# Fitting a helical minibinder to an RlpA-like barrel

A surface that mixes aromatic rings, charged side chains and exposed backbone poses a chemical problem: a binder must cover the greasy parts without stranding polar groups away from water. Here that surface belongs to an RlpA-like protein double-psi beta-barrel domain-containing protein from Bacteroidota.

Target sequence: MVNFATVTLNAQKGGDSKTGTASYYHSKFVGRKTANGETFSNTKYTAACNQYPLGTYLKVTNNKNGKAVYVKVNDRIGHPKRVIDLTHRAAKDLSFTNSGLANVTIEVVNSDLGQRRILAQTNDEGVSDNTL

Starting minibinder, 93 residues: NDGRPLTPDEYELFANFVRHAFDGAYARLRREGEEALDEIVAELAAEILEEFAKDPRYARSFPEIYREVRAEYGDDEEAARLFDAFEAYMRAQ

Modelled complex:
């Protein structure tokens, strides 16, 4: 049986979204392996998310302040209800590190857009935090 | 230093440590089953007690953080077993 649905639906990505609670990783996890085998770093733009395949690129918007960041899914969450855990750098860009949790909207984006946005975010350097 | 409250960033960083510690324990309980519960709880408690040793303000902040973290699991029954066992373990220390 040939699956015809996947052939015809690629005209528009970015329609799939979900709202929920985000948190961010403690620096103690730096150096551990994520679910896809990468070494975790709090200075990259990655995330843990159960809803999408590893390697999926997401736009994450903090619903309180409208700020957005792009991340790549490379890990899984143990929590049954939280939708995403972000690196400290991504949470800092969304301005919620001092509140611990944020209500966010996550949207799937195509890999080309996600890669370009993450590269641009990486080159937009901020103050370094040696404890990340 | 020990007399000052944690700043909001320090508090939330420790809160996220606690969240992820319980997330790991919960995921392990789901994967390994009830037979592993005592071992999971002992290892979780050791991880948390190690943090308390680093800064006495963590132990002071932990009861509030714990209540928040537990509440985030809602009415999940497997989580309730984990949290109840952790509470019993900590009372015995």
């Amino acid at each position: 049986m040939v699956n015809f649905a996947t052939v015809t639906l690629n005209a528009q990505k970015g329609g799939d979204s979900k709202t929920g609670t985000a948190s961010y990783y403690h620096s103690k996890f730096v150096g551990r392996k994520t679910a896809n085998g990468e070494t975790f770093s709090n200075t990259k733009y990655t995330a843990a998310c159960n809803q999408y395949p590893l390697g999926t690129y997401l736009k994450v918007t903090n619903n309180k302040n409208g700020k957005a960041v792009y991340v790549k899914v490379n890990d899984r969450i143990g929590h049954p209800k939280r939708v995403i855990d972000l690196t400290h750098r991504a949470a800092k860009d969304l301005s919620f590190t001092n509140s611990g949790l944020a209500n966010v909207t996550i949207e799937v984006v195509n890999s080309d857009l996600g890669q370009r946005r993450i590269l641009a975010q990486t080159n937009d350097e901020g103050v370094s935090d040696n404890t990340l | 230093n020990d007399g000052r409250p944690l700043t909001p960033d320090e508090y939330e960083l420790f809160a996220n440590f606690v969240r992820h510690a319980f997330d790991g324990a919960y995921a392990r309980l789901r994967r390994e089953g009830e037979e592993a519960l005592d071992e999971i709880v002992a290892e979780l408690a050791a991880e948390i007690l190690e943090e308390f040793a680093k800064d006495p303000r963590y132990a002071r902040s932990f009861p509030e953080i714990y209540r928040e973290v537990r509440a985030e699991y809602g009415d999940d029954e497997e989580a309730a077993r984990l949290f109840d066992a952790f509470e019993a373990y900590m009372r015995a220390q």

All structures and binding changes here are computed, and none is confirmed by measurement. Each round makes its swaps in the current lead, the best binder so far.

## Round 1: Tyr73 to Asp

Tyr73, on the binder's third helix, rests against target His79 and Pro80. Per the model, Asp here probably lowers affinity sharply. No reliable bound arrangement emerges, perhaps because a short, charged side chain cannot replace a ring lying against two others. Tyr73 stays.

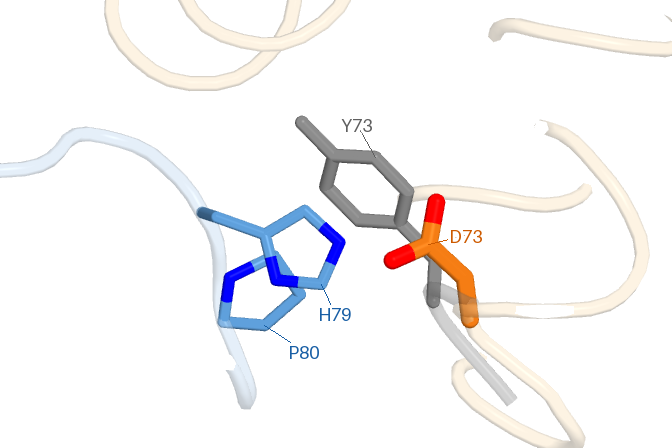
Tyr73 to Asp beside target His79 and Pro80, with the old side chain gray, the new one orange and target residues blue. Only one of the repeated predictions is pictured each time, with dashes for its possible hydrogen bonds; the text follows the consensus of the predictions, so the two can differ.

## Round 2: Lys54 to Trp

Lys54, on the second helix, has no steady contact with the target. The computed call for Trp is that binding is far down. The variant cannot be placed confidently, and the known contacts do not explain why. The lead is unchanged.

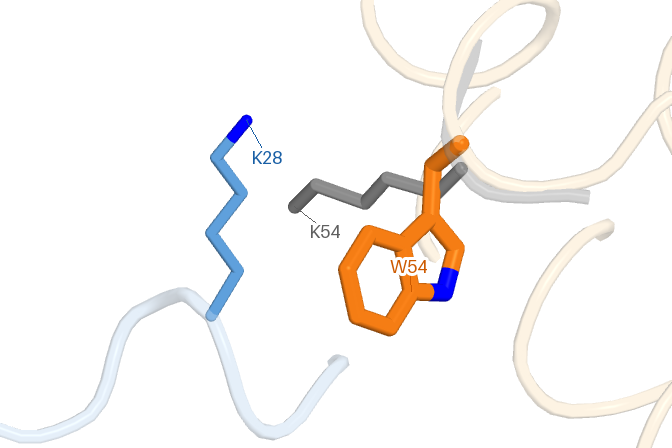
Lys54 to Trp, overlaid on the earlier pose, near target Lys28.

## Round 3: Asn16 to Val and His20 to Leu

On the first helix, Asn16 touches target Tyr24 and hydrogen-bonds to its backbone, while His20 meets target Tyr25 and Phe29 and bonds to Asp85. For this variant, predicted binding deteriorates greatly. Its placement is uncertain, plausibly because neither new side chain can hydrogen-bond. Both swaps are dropped, their separate effects unresolved.

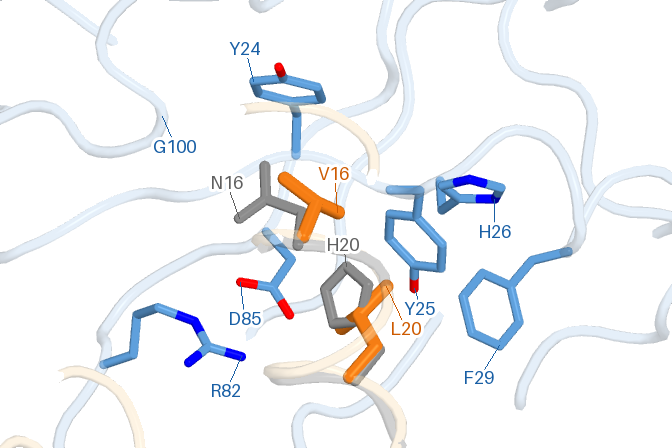
Asn16 to Val and His20 to Leu, overlaid on the earlier pose, near target Tyr24, Tyr25, Phe29 and Asp85.

## Round 4: Asp9 to Glu

Asp9, early in the first helix, touches target Asn98 and hydrogen-bonds to its backbone. The Glu variant is predicted to bind far more strongly than the current lead, and replaces it.

Glu9 hydrogen-bonds to target His88 and lies against Thr97, suggesting that one extra methylene brings the same charge to a better partner. Nearby, binder Pro8 meets target Asn98, Leu13 meets target Tyr24, and Asn16 gains a bond to the target's Gly100 backbone. Binder Glu12 loses target Asn98, and Glu72 loses its backbone bond to target His79.

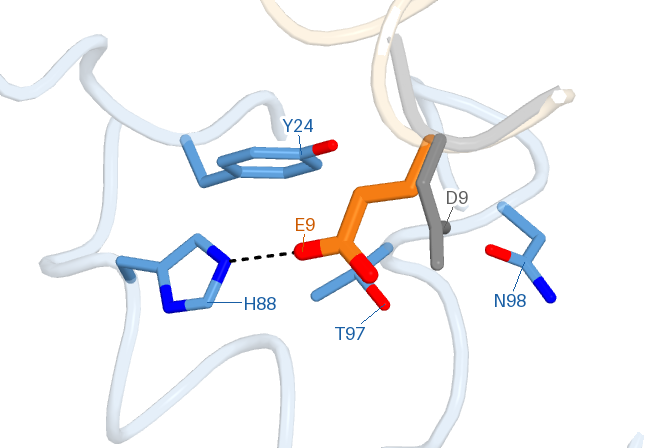
Asp9 to Glu among target His88, Thr97 and Asn98.

## Round 5: Glu12 to Leu

Glu12, on the first helix, lies against the target loop at Ser99 and Gly100. The modelled effect of Leu on binding is severely detrimental. No dependable complex results, possibly because a branched, greasy side chain fits poorly against this polar loop. The swap is discarded.

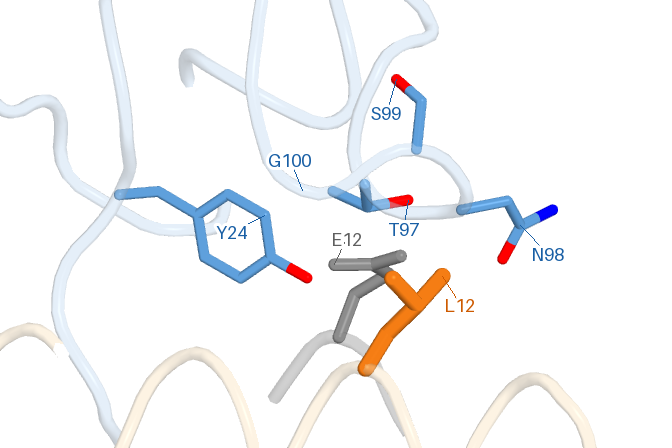
Glu12 to Leu beside target Asn98, Ser99 and Gly100.

## Round 6: Glu9 to Tyr and Phe17 to Asp

Glu9 engages target His88 and Thr97, while Phe17, on the same helix, covers target His26, Lys28 and Phe29. In this model, the pair appears to leave the binder much worse at binding, and is dropped. With no trustworthy placement, the cause could be the lost carboxylate at 9, the charge replacing a ring at 17, or both.

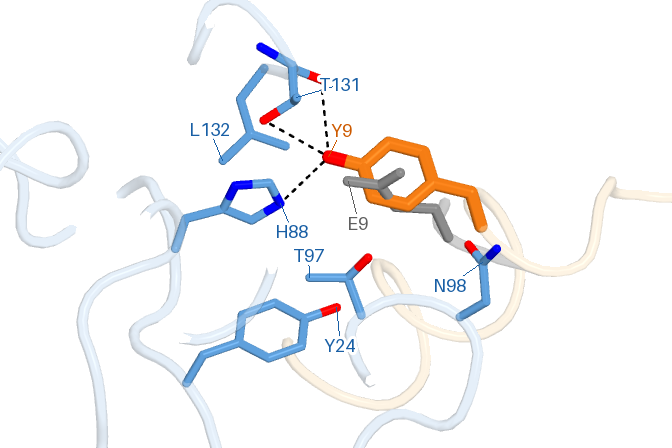
Glu9 to Tyr near target His88, Thr97 and Asn98.

## Round 7: Lys54 to Gln and Asp75 to Trp

In the current lead, Lys54 sits near the like charge of target Lys28, and loop residue Asp75 has no lasting target contact. Per the model, these swaps probably leave affinity about the same. Gln54 grazes Lys28 and Trp75 finds no partner, so any repulsion relieved seems minor. Neither is kept.

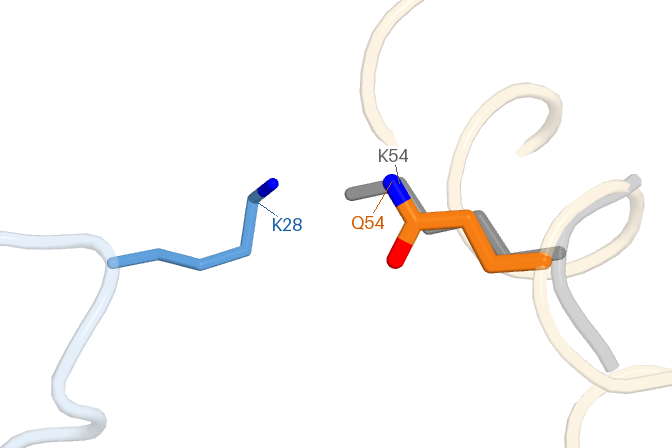
Lys54 to Gln near target Lys28.

## Round 8: Glu12 to Ala

Glu12 still rests on target Ser99 and Gly100. The computed call for Ala is that binding is up, making this the current lead. Ala12 only brushes target Tyr24 and the loop from Thr97 to Gly100. Taken with the Leu result, this suggests a tight spot suited to a small, helix-friendly residue.

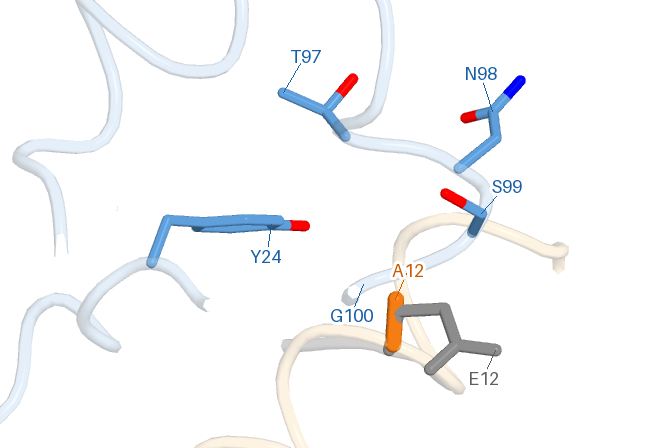
Glu12 to Ala beside target Tyr24 and Thr97 through Gly100.

## Round 9: Arg19 to Lys and Glu47 to Asp

First-helix Arg19 leans on target Leu101, and second-helix Glu47 skims target Lys28 and Arg32. For this variant, modelled binding deteriorates sharply, so the lead stands.

Lys19 shifts to target Arg82, while Asp47 touches Lys28 and forms a salt bridge with Arg32. Other contacts appear, but binder Tyr26 leaves target Pro80. Preserving charge while changing reach may disturb the fit, though neither swap can be singled out.

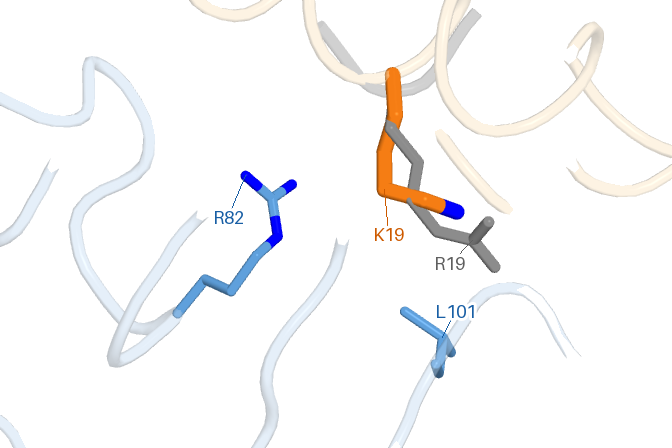
Arg19 to Lys near target Arg82 and Leu101.

## Round 10: Phe17 to Leu and Ala21 to Leu

In this lead Phe17 contacts target His26 and Lys28, while Ala21, a turn along, has no steady partner. The variant is expected to bind more strongly than the current lead, and both swaps carry forward. Leu17 contacts target His26, Lys28 and Phe29, and Leu21 just reaches Phe29. Together, the leucines may fit this patch more snugly.

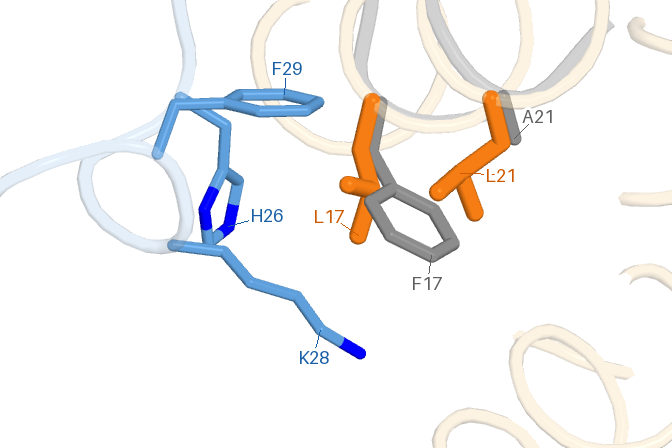
Phe17 to Leu and Ala21 to Leu beside target His26, Lys28 and Phe29.

## Round 11: Leu17 to Gln

Leu17 spans target His26, Lys28 and Phe29. The predicted effect of Gln on binding is detrimental. Gln17 keeps both rings but loses Lys28, which also loses its salt bridge with binder Glu50. A polar amide probably suits this patch less than hydrocarbon does, and Leu17 stays.

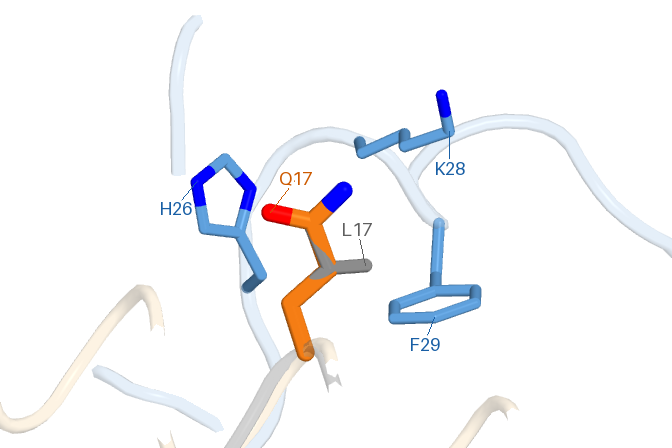
Leu17 to Gln beside target His26, Lys28 and Phe29.

## Round 12: Glu50 to Pro and Glu72 to Gly

Second-helix Glu50 pairs with target Lys28, and third-helix Glu72 again bonds through its backbone to target His79. In this model, the swaps appear to leave binding no better or worse, and are not adopted. Gly72 keeps the backbone bond, Pro50 gives up the salt bridge, and binder Arg19 meets the like-charged target Arg82. That bridge seems dispensable here.

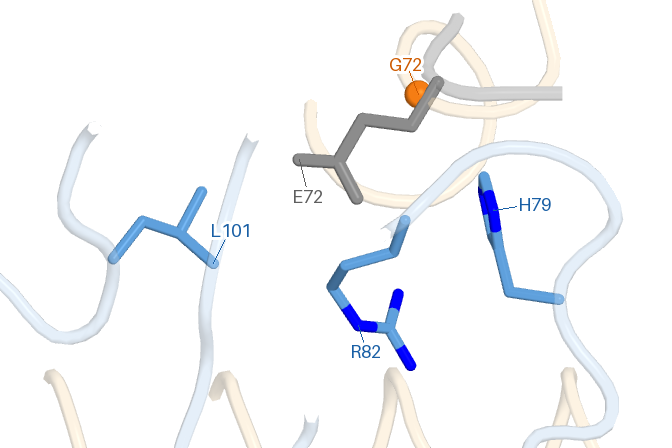
Glu72 to Gly near target His79 and Arg82.

## Round 13: Pro8 to Leu and Leu13 to Asn

On the first helix, Pro8 touches target Asn98, and Leu13 touches target Tyr24 and His26. Per the model, the pair probably does not alter affinity appreciably. Leu8 retains Asn98 and Asn13 retains only His26, suggesting some tolerance at these positions. The lead is unchanged.

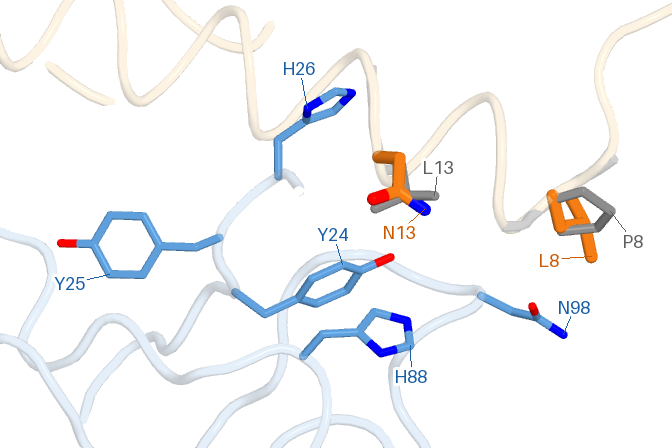
Pro8 to Leu and Leu13 to Asn near target Tyr24, His26 and Asn98.

## Round 14: Glu72 to Ala

Glu72 holds target His79 through a backbone hydrogen bond. The computed call for Ala is that binding is essentially flat. The bond survives, so the acidic side chain probably adds little. The lead keeps Glu72.

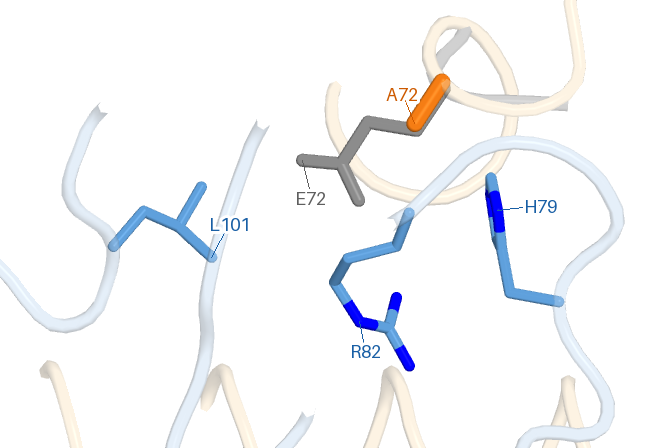
Glu72 to Ala near target His79 and Arg82.

## Round 15: Pro8 to Ser and His20 to Tyr

Pro8 touches target Asn98, while His20 now hydrogen-bonds to target Ser23 and nestles among Tyr25, Phe29 and Asp85. For this variant, predicted binding deteriorates, and neither swap is kept.

Ser8 retains Asn98. Tyr20 keeps the aromatic contacts but loses Ser23 and Asp85, and binder Glu50 loses its salt bridge. The larger ring may fit poorly, but this pair cannot establish that.

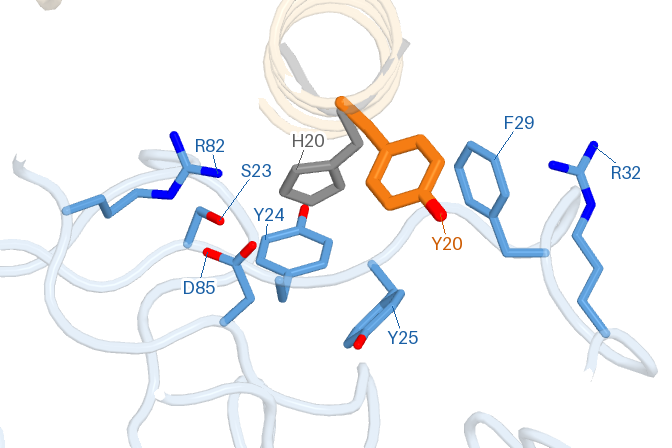
His20 to Tyr among target Ser23, Tyr25, Phe29 and Asp85.

## Round 16: Asn16 to Val

Asn16 hydrogen-bonds to the target backbone at Tyr24 and Gly100. The Val variant is predicted to bind far less strongly than the current lead. Val16 touches target Tyr24, Tyr25 and His26 but cannot make those bonds, and binder Pro8 and Glu9 lose their contacts. The amide, which stays, probably anchors this end of the helix.

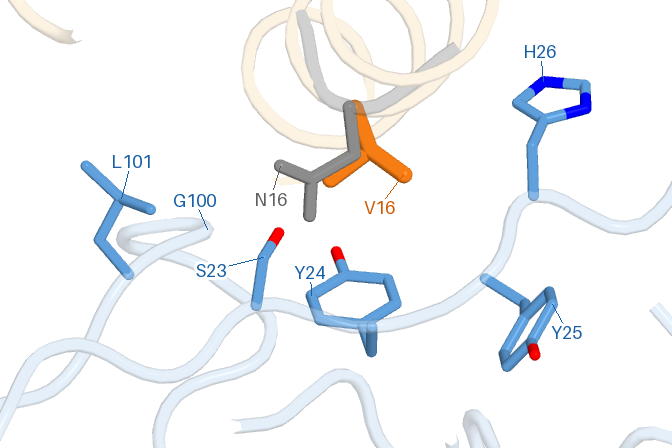
Asn16 to Val beside target Tyr24, Tyr25, His26 and Gly100.

## Round 17: His20 to Tyr

His20, bonded to target Ser23 amid Tyr25, Phe29 and Asp85, now changes alone. The modelled effect on binding is detrimental, so His20 stays.

Tyr20 keeps those partners and adds bonds to the target backbone at Tyr24 and Tyr25. However, binder Leu17 and Glu50 lose target Lys28, and Glu72 loses its bond to target His79. Accommodating the larger ring may cost more across the interface than it gains locally.

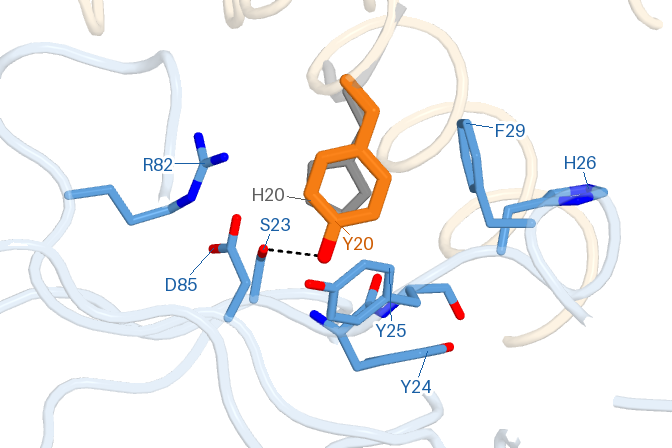
His20 to Tyr among target Ser23, Tyr24, Tyr25, Phe29 and Asp85.

## Round 18: Glu72 to Tyr

Glu72 offers only its backbone bond to target His79. In this model, Tyr appears to leave the binder worse at binding, and is set aside. Tyr72 keeps that bond, hydrogen-bonds to target Thr21 and presses against Thr21, His79 and Arg82. These added contacts do not explain the decline.

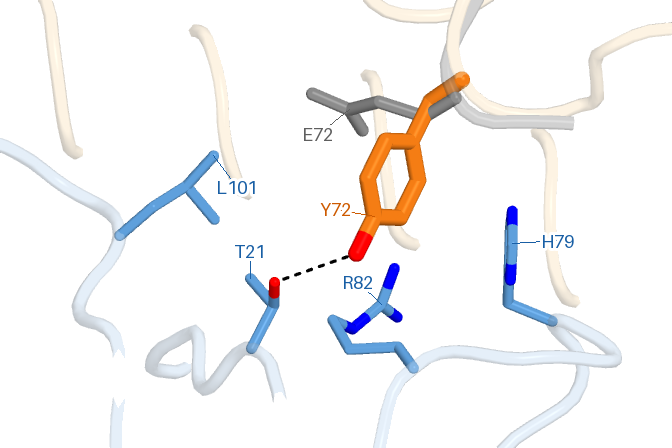
Glu72 to Tyr near target Thr21, His79 and Arg82.

## What this target wants

The best design overall comes from round 10 and carries Asp9 to Glu, Glu12 to Ala, Phe17 to Leu and Ala21 to Leu. It is predicted to bind far better than the start, with a confidently modelled interface.

Final sequence: NDGRPLTPEEYALFANLVRHLFDGAYARLRREGEEALDEIVAELAAEILEEFAKDPRYARSFPEIYREVRAEYGDDEEAARLFDAFEAYMRAQ

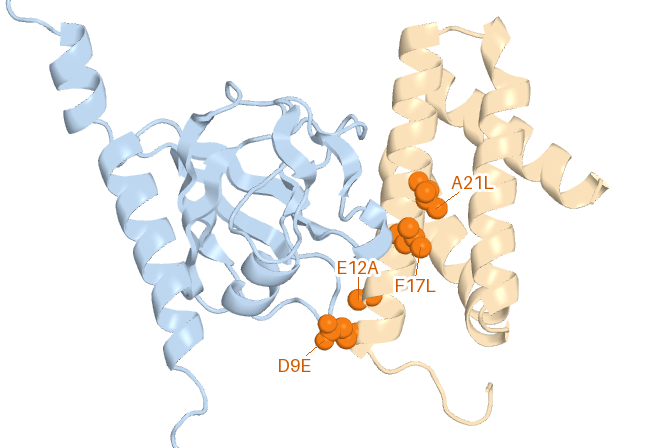
The final complex, with the target pale blue, the binder pale orange and side chains that differ from the start as orange spheres.

The predictions favor an interface carried by the binder's first helix. Its polar anchors are Glu9, long enough to reach target His88; Asn16, bridging the target backbone at Tyr24 and Gly100; and His20, a compact ring bonded to target Ser23. Around them, the favored choices are a small residue at 12 and leucines at 17 and 21, introduced together, beside target Phe29.

On the third helix, Tyr73 supplies a ring against target His79 and Pro80, while position 72 seems to need only its backbone. Binder acids also pair with target Lys28, Arg32 and Arg82, although no round isolates the value of those salt bridges.

The predictions argue against Leu at 12, Val at 16, polar residues at 17, Tyr at 20 or 72, Trp at 54, Asp at 73, and shortening Arg19 and Glu47 together. They favor side chains of matching size and chemistry over those that simply add contacts.